Minibinder variants against acireductone dioxygenase

Target, acireductone dioxygenase: MKSYFYDNESDVISLDYLKEHNVLYFPMDREKENYKEPLETLCKERGYKNRDEVKLSKETPGLEDKLKIFFEEHLHDDEEIRFILDGCGFFDIRDKNDKWVKIKEKKGDLIIVPANMYHRFALDESRNIHAMRLFTDAPKWVPINRY

Starting binder: NMLSARELFRRRMNEVLREYEGLPMFVDDFFFEYMFFRAKHPGMTRREKREVYELAEEMAAEWERRQNQ

Backbone model:
């Protein structure tokens, strides 16, 4: 996982800075399914009772229109948890100064974004991601857009 | 004979489900289709928008139950 301000990859952000914003990172070992035990421990500790999986690719019907919706700045009234099983993506958040922080996620990265933090999601040109999502309750799929 | 907005959405969503045969789908796809439907039907009343949204929720919940069986 790599984080940086805005679209400037040389302006790197530390994990401690993310933690100051209650954005948590858990590296999960994907080799030989080693992630299962630490994942279940995390879920028990944080109360994540439901999960699903998302696969997006160039074959996904309406992908670019869906990506436009994902890239609209929004928030949720619950935590958002994504665990990358394959591929990669960008998870942008607003910091305490209302500046964009871009988080580049890859296989093995588990990220927790706190409730009520504005964020957006994007894919790179590969248009390929397989992610697990974790929920404390039934998922709500109506975001609250900022604008 | 004009179909209700709710019935038009149901027909559209059934077409989408057929388009996804053999492709991965997730619960948000029902929300995406609601958003696209709303954009294509700007003349819907507030009541019609609510009815279509409730149908999207109903169809999403049924789809999720089938995934967990």
């Amino acid at each position: 996982m790599k984080s940086y301000f805005y679209d400037n990859e040389s302006d790197v952000i530390s994990l401690d800075y993310l933690k100051e914003h209650n954005v948590l990172y858990f590296p999960m070992d994907r080799e030989k399914e080693n992630y299962k035990e630490p994942l279940e421990t995390l879920c028990k500790e944080r109360g994540y009772k439901n999960r699903d999986e998302v696969k997006l690719s160039k074959e996904t019907p309406g992908l670019e229109d869906k990506l436009k919706i994902f890239f609209e700045e929004h928030l949720h009234d619950d935590e958002e948890i994504r665990f990358i099983l394959d591929g990669c993506g960008f998870f942008d958040i607003r910091d305490k100064n209302d500046k964009w922080v871009k988080i580049k996620e890859k296989k093995g990265d588990l990220i927790i974004v706190p409730a009520n933090m504005y964020h957006r999601f994007a894919l790179d040109e590969s248009r390929n991601i397989h992610a697990m999502r974790l929920f404390t309750d039934a998922p709500k799929w109506v975001p609250i857009n900022r604008y | 004979n004009m179909l209700s907005a709710r019935e038009l959405f149901r027909r559209r969503m059934n077409e989408v489900l057929r388009e996804y045969e053999g492709l991965p789908m997730f619960v948000d796809d029902f929300f995406f289709e609601y958003m696209f439907f709303r954009a294509k039907h700007p003349g819907m009343t507030r009541r019609e928008k609510r009815e279509v949204y409730e149908l999207a929720e109903e169809m999403a919940a049924e789809w999720e139950r089938r995934q967990n069986q």

All structures and binding effects here are computed rather than measured, and may be mistaken.

1. Problem: The starting binder is the first reference, the design that is mutated and used for comparison. How does it respond to Phe30Glu + Tyr53Glu, in its helices 2 and 3? Solution: The variant ranks far lower and cannot be placed reliably on the target. In the reference, binder Tyr53 rests against target Trp141 and Val142, while binder Phe30 has no steady partner. Glutamate probably suits that nonpolar patch poorly, though losing Phe30 could also disturb the binder's fold.

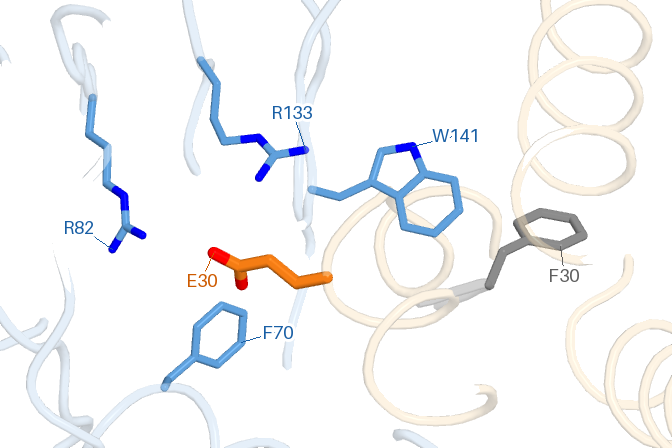
Phe30Glu overlaid on the reference pose near target Phe70, Arg82, Arg133 and Trp141, with the old side chain gray, the new one orange and target residues blue. Dashes in these pictures mark polar contacts in a single prediction; the text follows the consensus of the predictions, so the two can differ.

2. Problem: What does Tyr20Glu do in helix 1? Solution: It is predicted to be severely damaging. Binder Tyr20 lies against target Pro61 and hydrogen-bonds to target Lys66, whereas the glutamate variant has no dependable binding mode. Although glutamate could pair with lysine, charge apparently cannot replace a ring that offers both a flat surface and a hydroxyl.

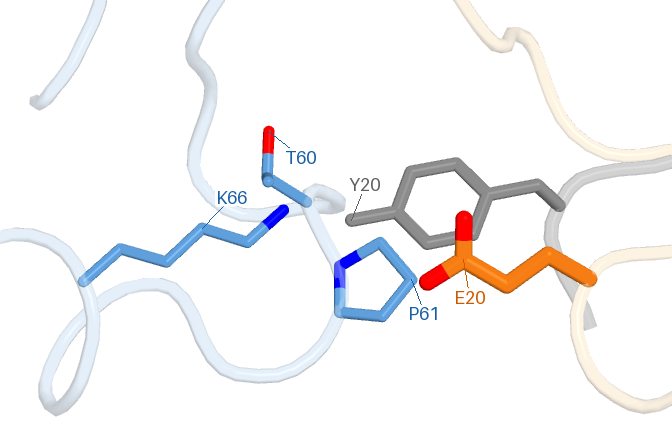
Tyr20Glu beside target Thr60, Pro61 and Lys66.

3. Problem: How does Phe26Asp + Glu57Lys fare, changing helix 3 and the loop before helix 2? Solution: A much weaker binder is expected, and its position is uncertain. Binder Phe26 sits against target Val54, Phe70 and Arg133, while binder Glu57 makes no lasting contact. Placing a short acid in that largely nonpolar site is the likelier cause, but the mutations are not separated.

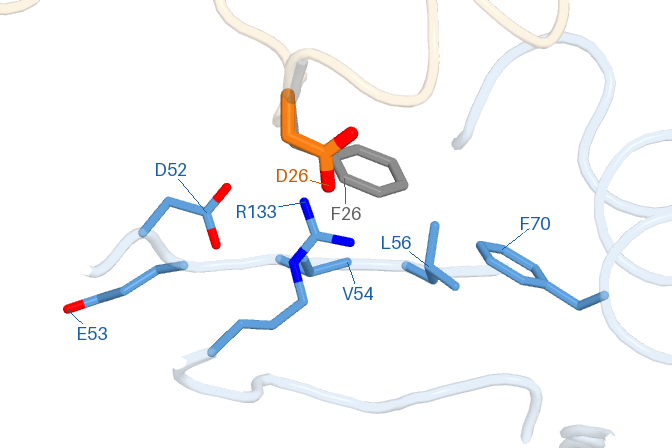
Phe26Asp overlaid on the reference pose near target Val54, Phe70 and Arg133.

4. Problem: What follows from Val27Met + Ala56Tyr, in helices 2 and 3? Solution: The design ranks far lower, with no convincing complex. Binder Val27 only grazes target Asp52, Arg133 and Pro139, and binder Ala56 has no steady target partner. These contacts explain little, although either larger side chain might crowd the fold or the interface.

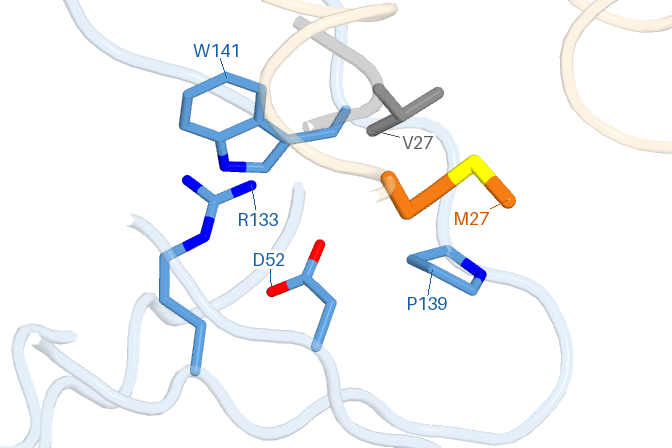
Val27Met beside target Asp52, Arg133, Pro139 and Trp141.

5. Problem: How does the loop pair Pro24Thr + Phe26His compare with the reference? Solution: It is predicted to be highly damaging, leaving the binder without a clear placement. Binder Pro24 normally touches target Lys55, and binder Phe26 meets target Val54, Phe70 and Arg133. Threonine may loosen a loop that proline restrains, and histidine offers a smaller, more polar ring, so either could contribute.

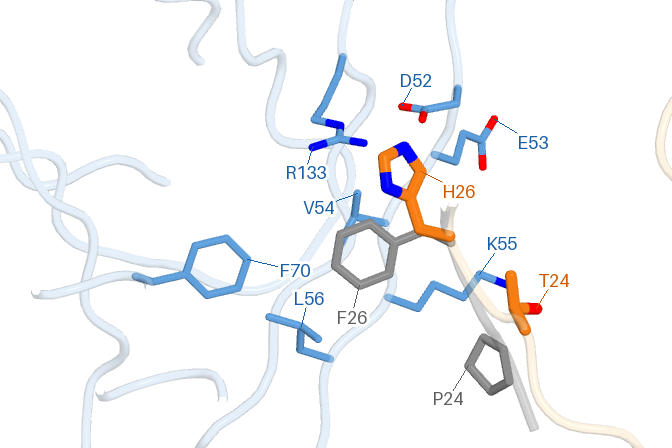
Pro24Thr + Phe26His overlaid on the reference pose near target Val54, Lys55, Phe70 and Arg133.

6. Problem: What is the effect of Tyr20Lys + Phe32Ala, in helices 1 and 2? Solution: The variant ranks much lower and yields no trustworthy complex. Alanine is probably too small to replace binder Phe32 against target Lys66, Ile69 and Phe70. The new lysine removes the ring from target Pro61 and could repel target Lys66.

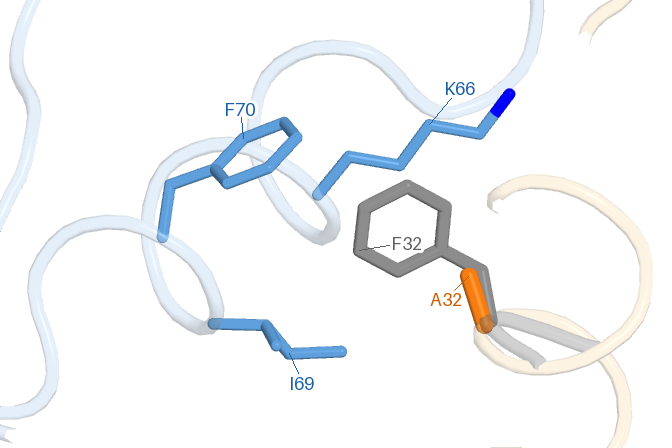
Phe32Ala overlaid on the reference pose near target Lys66, Ile69 and Phe70.

7. Problem: What happens with Val27Pro + Asp28Ser, at the start of helix 2? Solution: The pair is predicted to be tolerated, ranking about level, and is not carried forward. Binder Asp28's salt bridge to target Arg133 gives way to a serine that touches target Asp52 and hydrogen-bonds to the backbone of target Glu53. Binder Pro27 has no steady contact. Binder Phe26 moves from target Val54, Phe70 and Arg133 to Glu53 and Lys55, and binder Glu19 reaches target Pro61. Gains and losses seem to cancel.

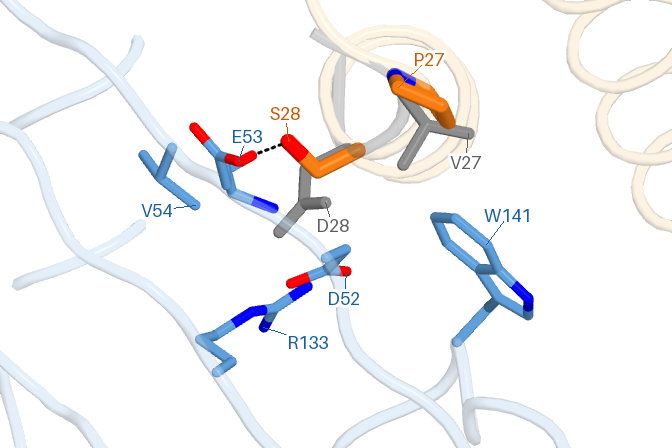
Val27Pro + Asp28Ser near target Asp52, Glu53 and Arg133, with the old binder overlaid on the new pose.

8. Problem: Where does Phe26Ile + Asp28Tyr rank, spanning the loop and helix 2? Solution: It ranks far lower, with no reliable binding mode. The binder gives up both the ring against target Val54, Phe70 and Arg133 and the acid that pairs with that arginine. Branched isoleucine may fit poorly, or tyrosine may be too bulky where serine is accepted.

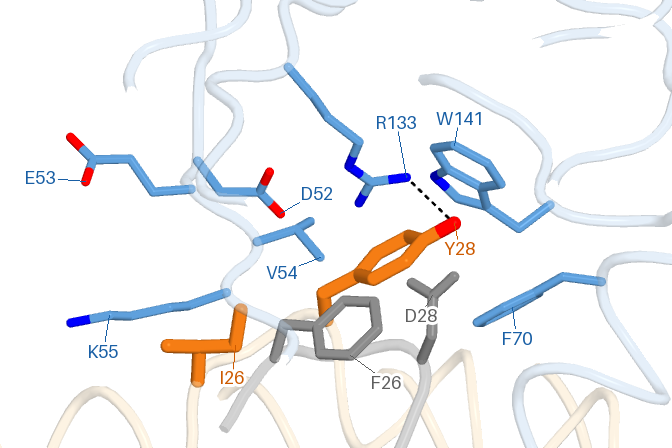
Phe26Ile + Asp28Tyr beside target Val54, Phe70, Arg133 and Trp141.

9. Problem: What does Asp28Ser + Phe32Ile do in helix 2? Solution: The variant ranks higher and becomes the reference. Binder Ser28 trades the salt bridge to target Arg133 for a hydrogen bond to the target's Glu53 backbone and contact with its Trp141. Binder Ile32 keeps target Lys66 and Phe70 but leaves Ile69. The binder shifts: its Glu19 meets target Pro61, its Leu23 meets target Glu59, and its Phe26 leaves its old partners for target Glu53. Two smaller side chains may permit better seating, but neither is tested alone.

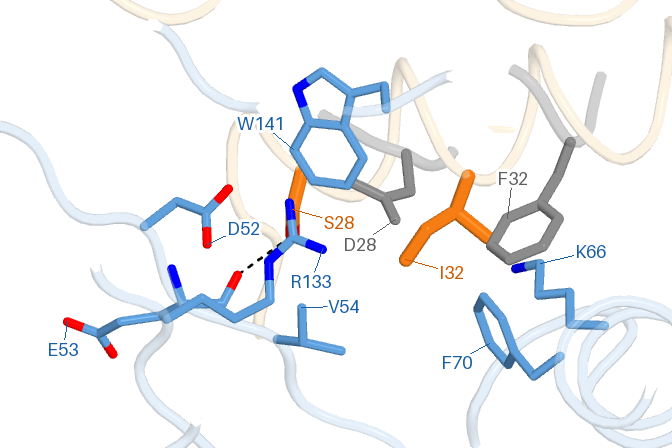
Asp28Ser + Phe32Ile beside target Glu53, Lys66, Phe70, Arg133 and Trp141.

10. Problem: How does Ile32Gly + Glu33Gln fare in the same helix? Solution: It is expected to be a much weaker binder, and its placement is unresolved. Glycine removes the side chain that meets target Lys66 and Phe70, and may destabilize the helix. Glutamine lacks the charge behind binder Glu33's salt bridge to target Lys66. Both mutations plausibly loosen the hold on that lysine.

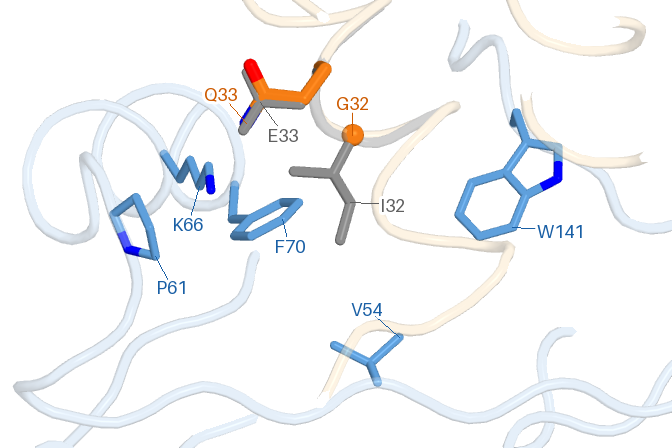
Ile32Gly + Glu33Gln overlaid on the reference pose near target Val54, Lys66 and Phe70.

11. Problem: What comes of Glu19Asp + Phe36Tyr, in helices 1 and 2? Solution: The design ranks lower. Binder Asp19 still touches target Pro61. Binder Tyr36 retains target Asp65 and Ile69 and adds a hydrogen bond to that aspartate, but binder Ala39 loses contact with target Ile69. The added bond may not repay the lost packing or the cost of taking a hydroxyl out of water, and the shorter acid could also contribute.

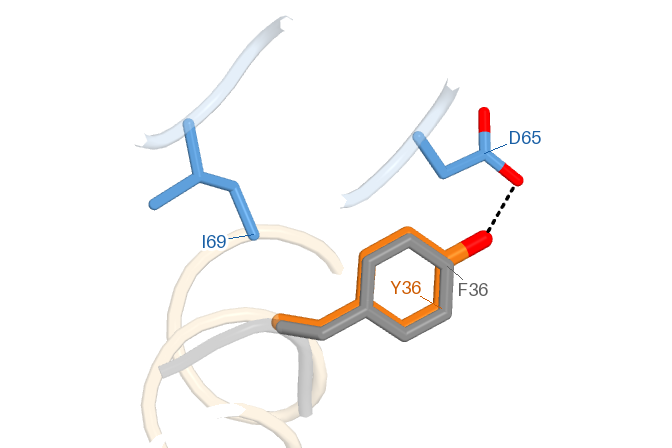
Phe36Tyr beside target Asp65 and Ile69.

12. Problem: How does the binder respond to Phe26Asn + Glu33Tyr, in the loop and helix 2? Solution: The pair is predicted to be very damaging, and no credible complex emerges. In this reference, binder Phe26 lies along target Glu53 and Lys55, a strand surface that asparagine would probably cover less well. Tyrosine also cannot reproduce binder Glu33's salt bridge to target Lys66.

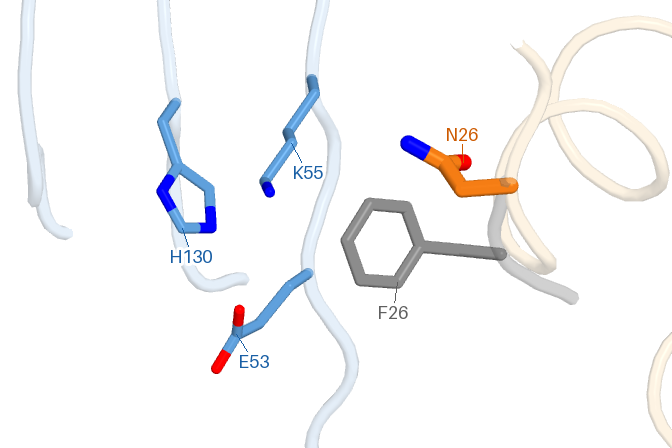
Phe26Asn beside target Glu53, Lys55 and His130.

13. Problem: What is the effect of Phe26Asp + Arg38Leu, also in the loop and helix 2? Solution: This variant ranks far lower, with an uncertain position on the target. Binder Arg38 only brushes target Val142, so suspicion falls on position 26. Aspartate there removes the ring from target Glu53 and Lys55 and may be repelled by the glutamate.

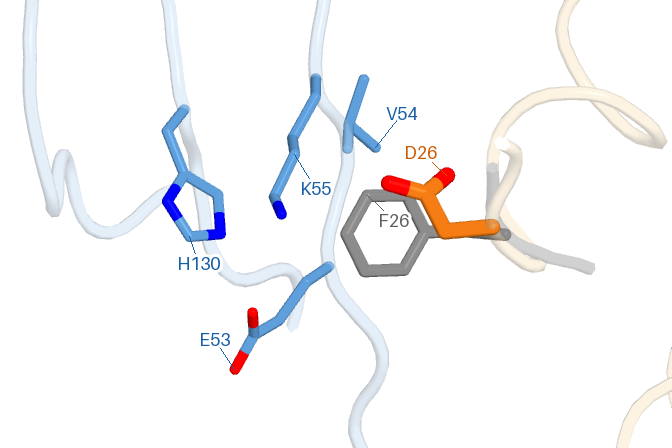
Phe26Asp beside target Glu53, Val54, Lys55 and His130.

14. Problem: Where does Glu19Leu + Arg38Phe rank, changing helices 1 and 2? Solution: It ranks about the same, and the reference stays. Binder Leu19 touches target Pro61 as glutamate does, suggesting that this contact needs no charge. Binder Phe38 has no steady partner, so the arginine's faint contact with target Val142 appears dispensable.

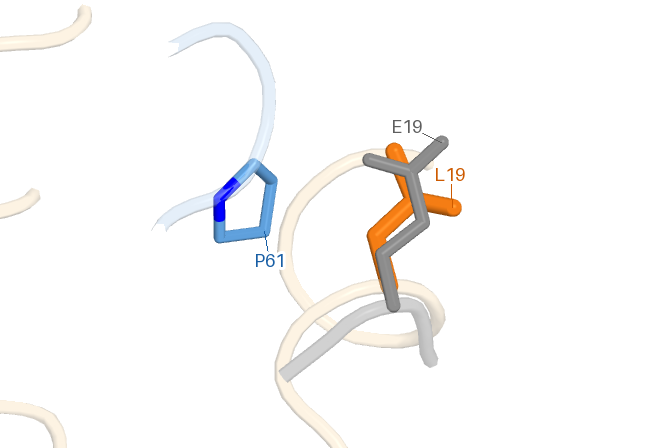
Glu19Leu beside target Pro61.

15. Problem: What happens with Tyr20Asn + Phe31Tyr, in helices 1 and 2? Solution: The prediction is a much weaker binder with no settled binding mode. Asparagine is probably too short to replace binder Tyr20 across target Pro61 and Lys66. Binder Phe31 rests against target Trp141, where an added hydroxyl might interfere, but round 2 suggests that losing Tyr20 could be enough.

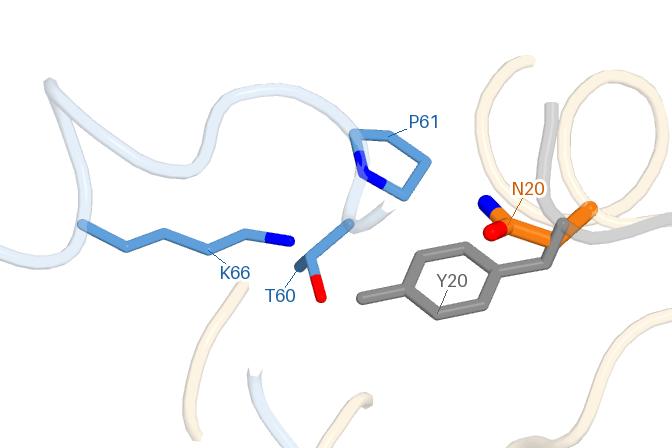
Tyr20Asn overlaid on the reference pose near target Thr60, Pro61 and Lys66.

16. Problem: What does Glu19Tyr do alone in helix 1? Solution: It is predicted to be severely damaging, and the binder can no longer be placed with confidence. Glutamate, aspartate and leucine at this position all touch target Pro61. A large, rigid ring may not fit beside that loop, though this contact does not explain the size of the drop.

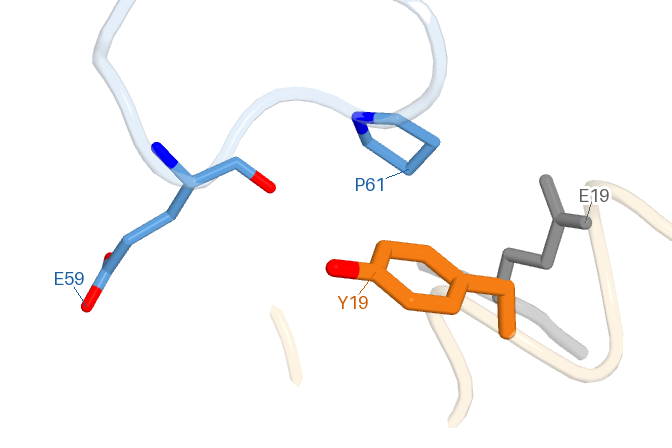
Glu19Tyr overlaid on the reference pose near target Glu59 and Pro61.

17. Problem: How does Met35Trp + Ala39Trp fare, one turn apart in helix 2? Solution: The pair is predicted to be advantageous and is carried into the reference. Where binder Met35 meets only target Pro143, Trp35 also reaches target Ile69, Phe70 and Trp141. Binder Trp39 keeps the alanine's contact with target Ile69 and hydrogen-bonds to target Glu72. The broad rings probably cover this nonpolar surface more fully, though their separate shares are unknown.

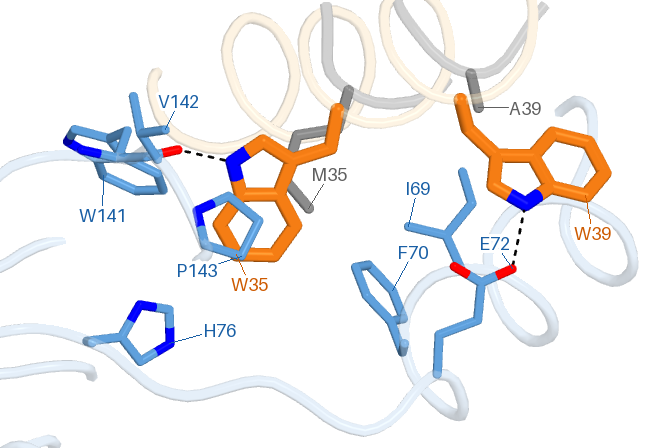
Met35Trp + Ala39Trp beside target Ile69, Phe70, Glu72, Trp141 and Pro143.

18. Problem: What follows from Phe36Ile in helix 2? Solution: The variant is expected to be a stronger binder and becomes the reference. Binder Ile36 keeps target Asp65 and Ile69 and adds Lys66. Binder Lys40 gains a salt bridge to target Asp65, while binder Trp39 loses its hydrogen bond to target Glu72. The more compact side chain may let the binder and target helices fit together more closely.

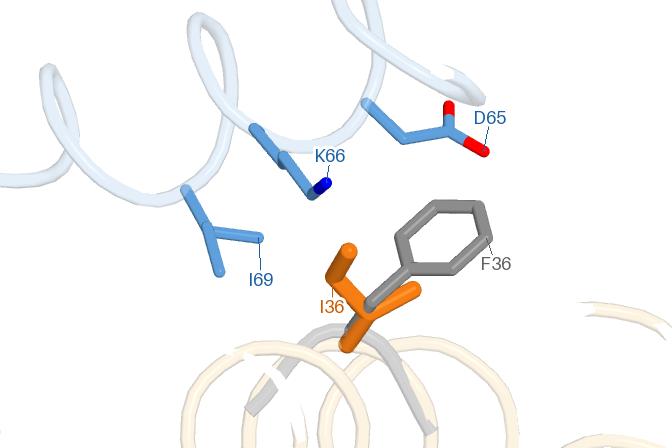
Phe36Ile beside target Asp65, Lys66 and Ile69.

The best design overall carries Asp28Ser + Phe32Ile + Met35Trp + Phe36Ile + Ala39Trp. It ranks far higher than the start, and its interface is predicted with confidence.

Final binder: NMLSARELFRRRMNEVLREYEGLPMFVSDFFIEYWIFRWKHPGMTRREKREVYELAEEMAAEWERRQNQ

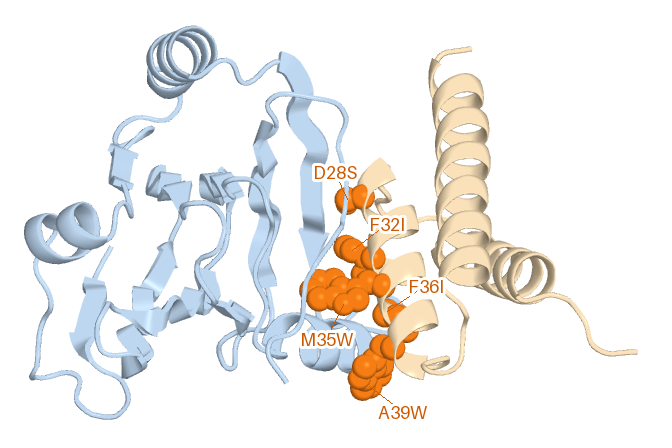
The whole final complex, with the target pale blue, the binder pale orange and the side chains that differ from the start as orange spheres.

The predictions favor a binder whose helix 2 presents a nonpolar face to the target's Asp65 to Phe70 helix and nearby Trp141 and Pro143. On that face, the best design combines compact isoleucines at 32 and 36 with broad tryptophans at 35 and 39 and phenylalanine at 31. Polar contacts border it: binder Glu33 pairs with target Lys66, binder Lys40 pairs with target Asp65, and the small binder Ser28 hydrogen-bonds to the backbone of target Glu53.

Outside that helix, the predictions favor binder Tyr20 against target Pro61 and Lys66, glutamate or leucine at binder position 19, and a loop whose Leu23, Pro24 and Phe26 rest on the target's strand and adjoining loop. The clearest things to avoid in the binder are glutamate at 20 and tyrosine at 19, each predicted to be damaging alone. Every replacement of its Tyr20, Phe26 or Glu33 ranks far lower, as does alanine or glycine at 32, and tyrosine at 36 ranks lower, although most of this evidence comes from paired mutations.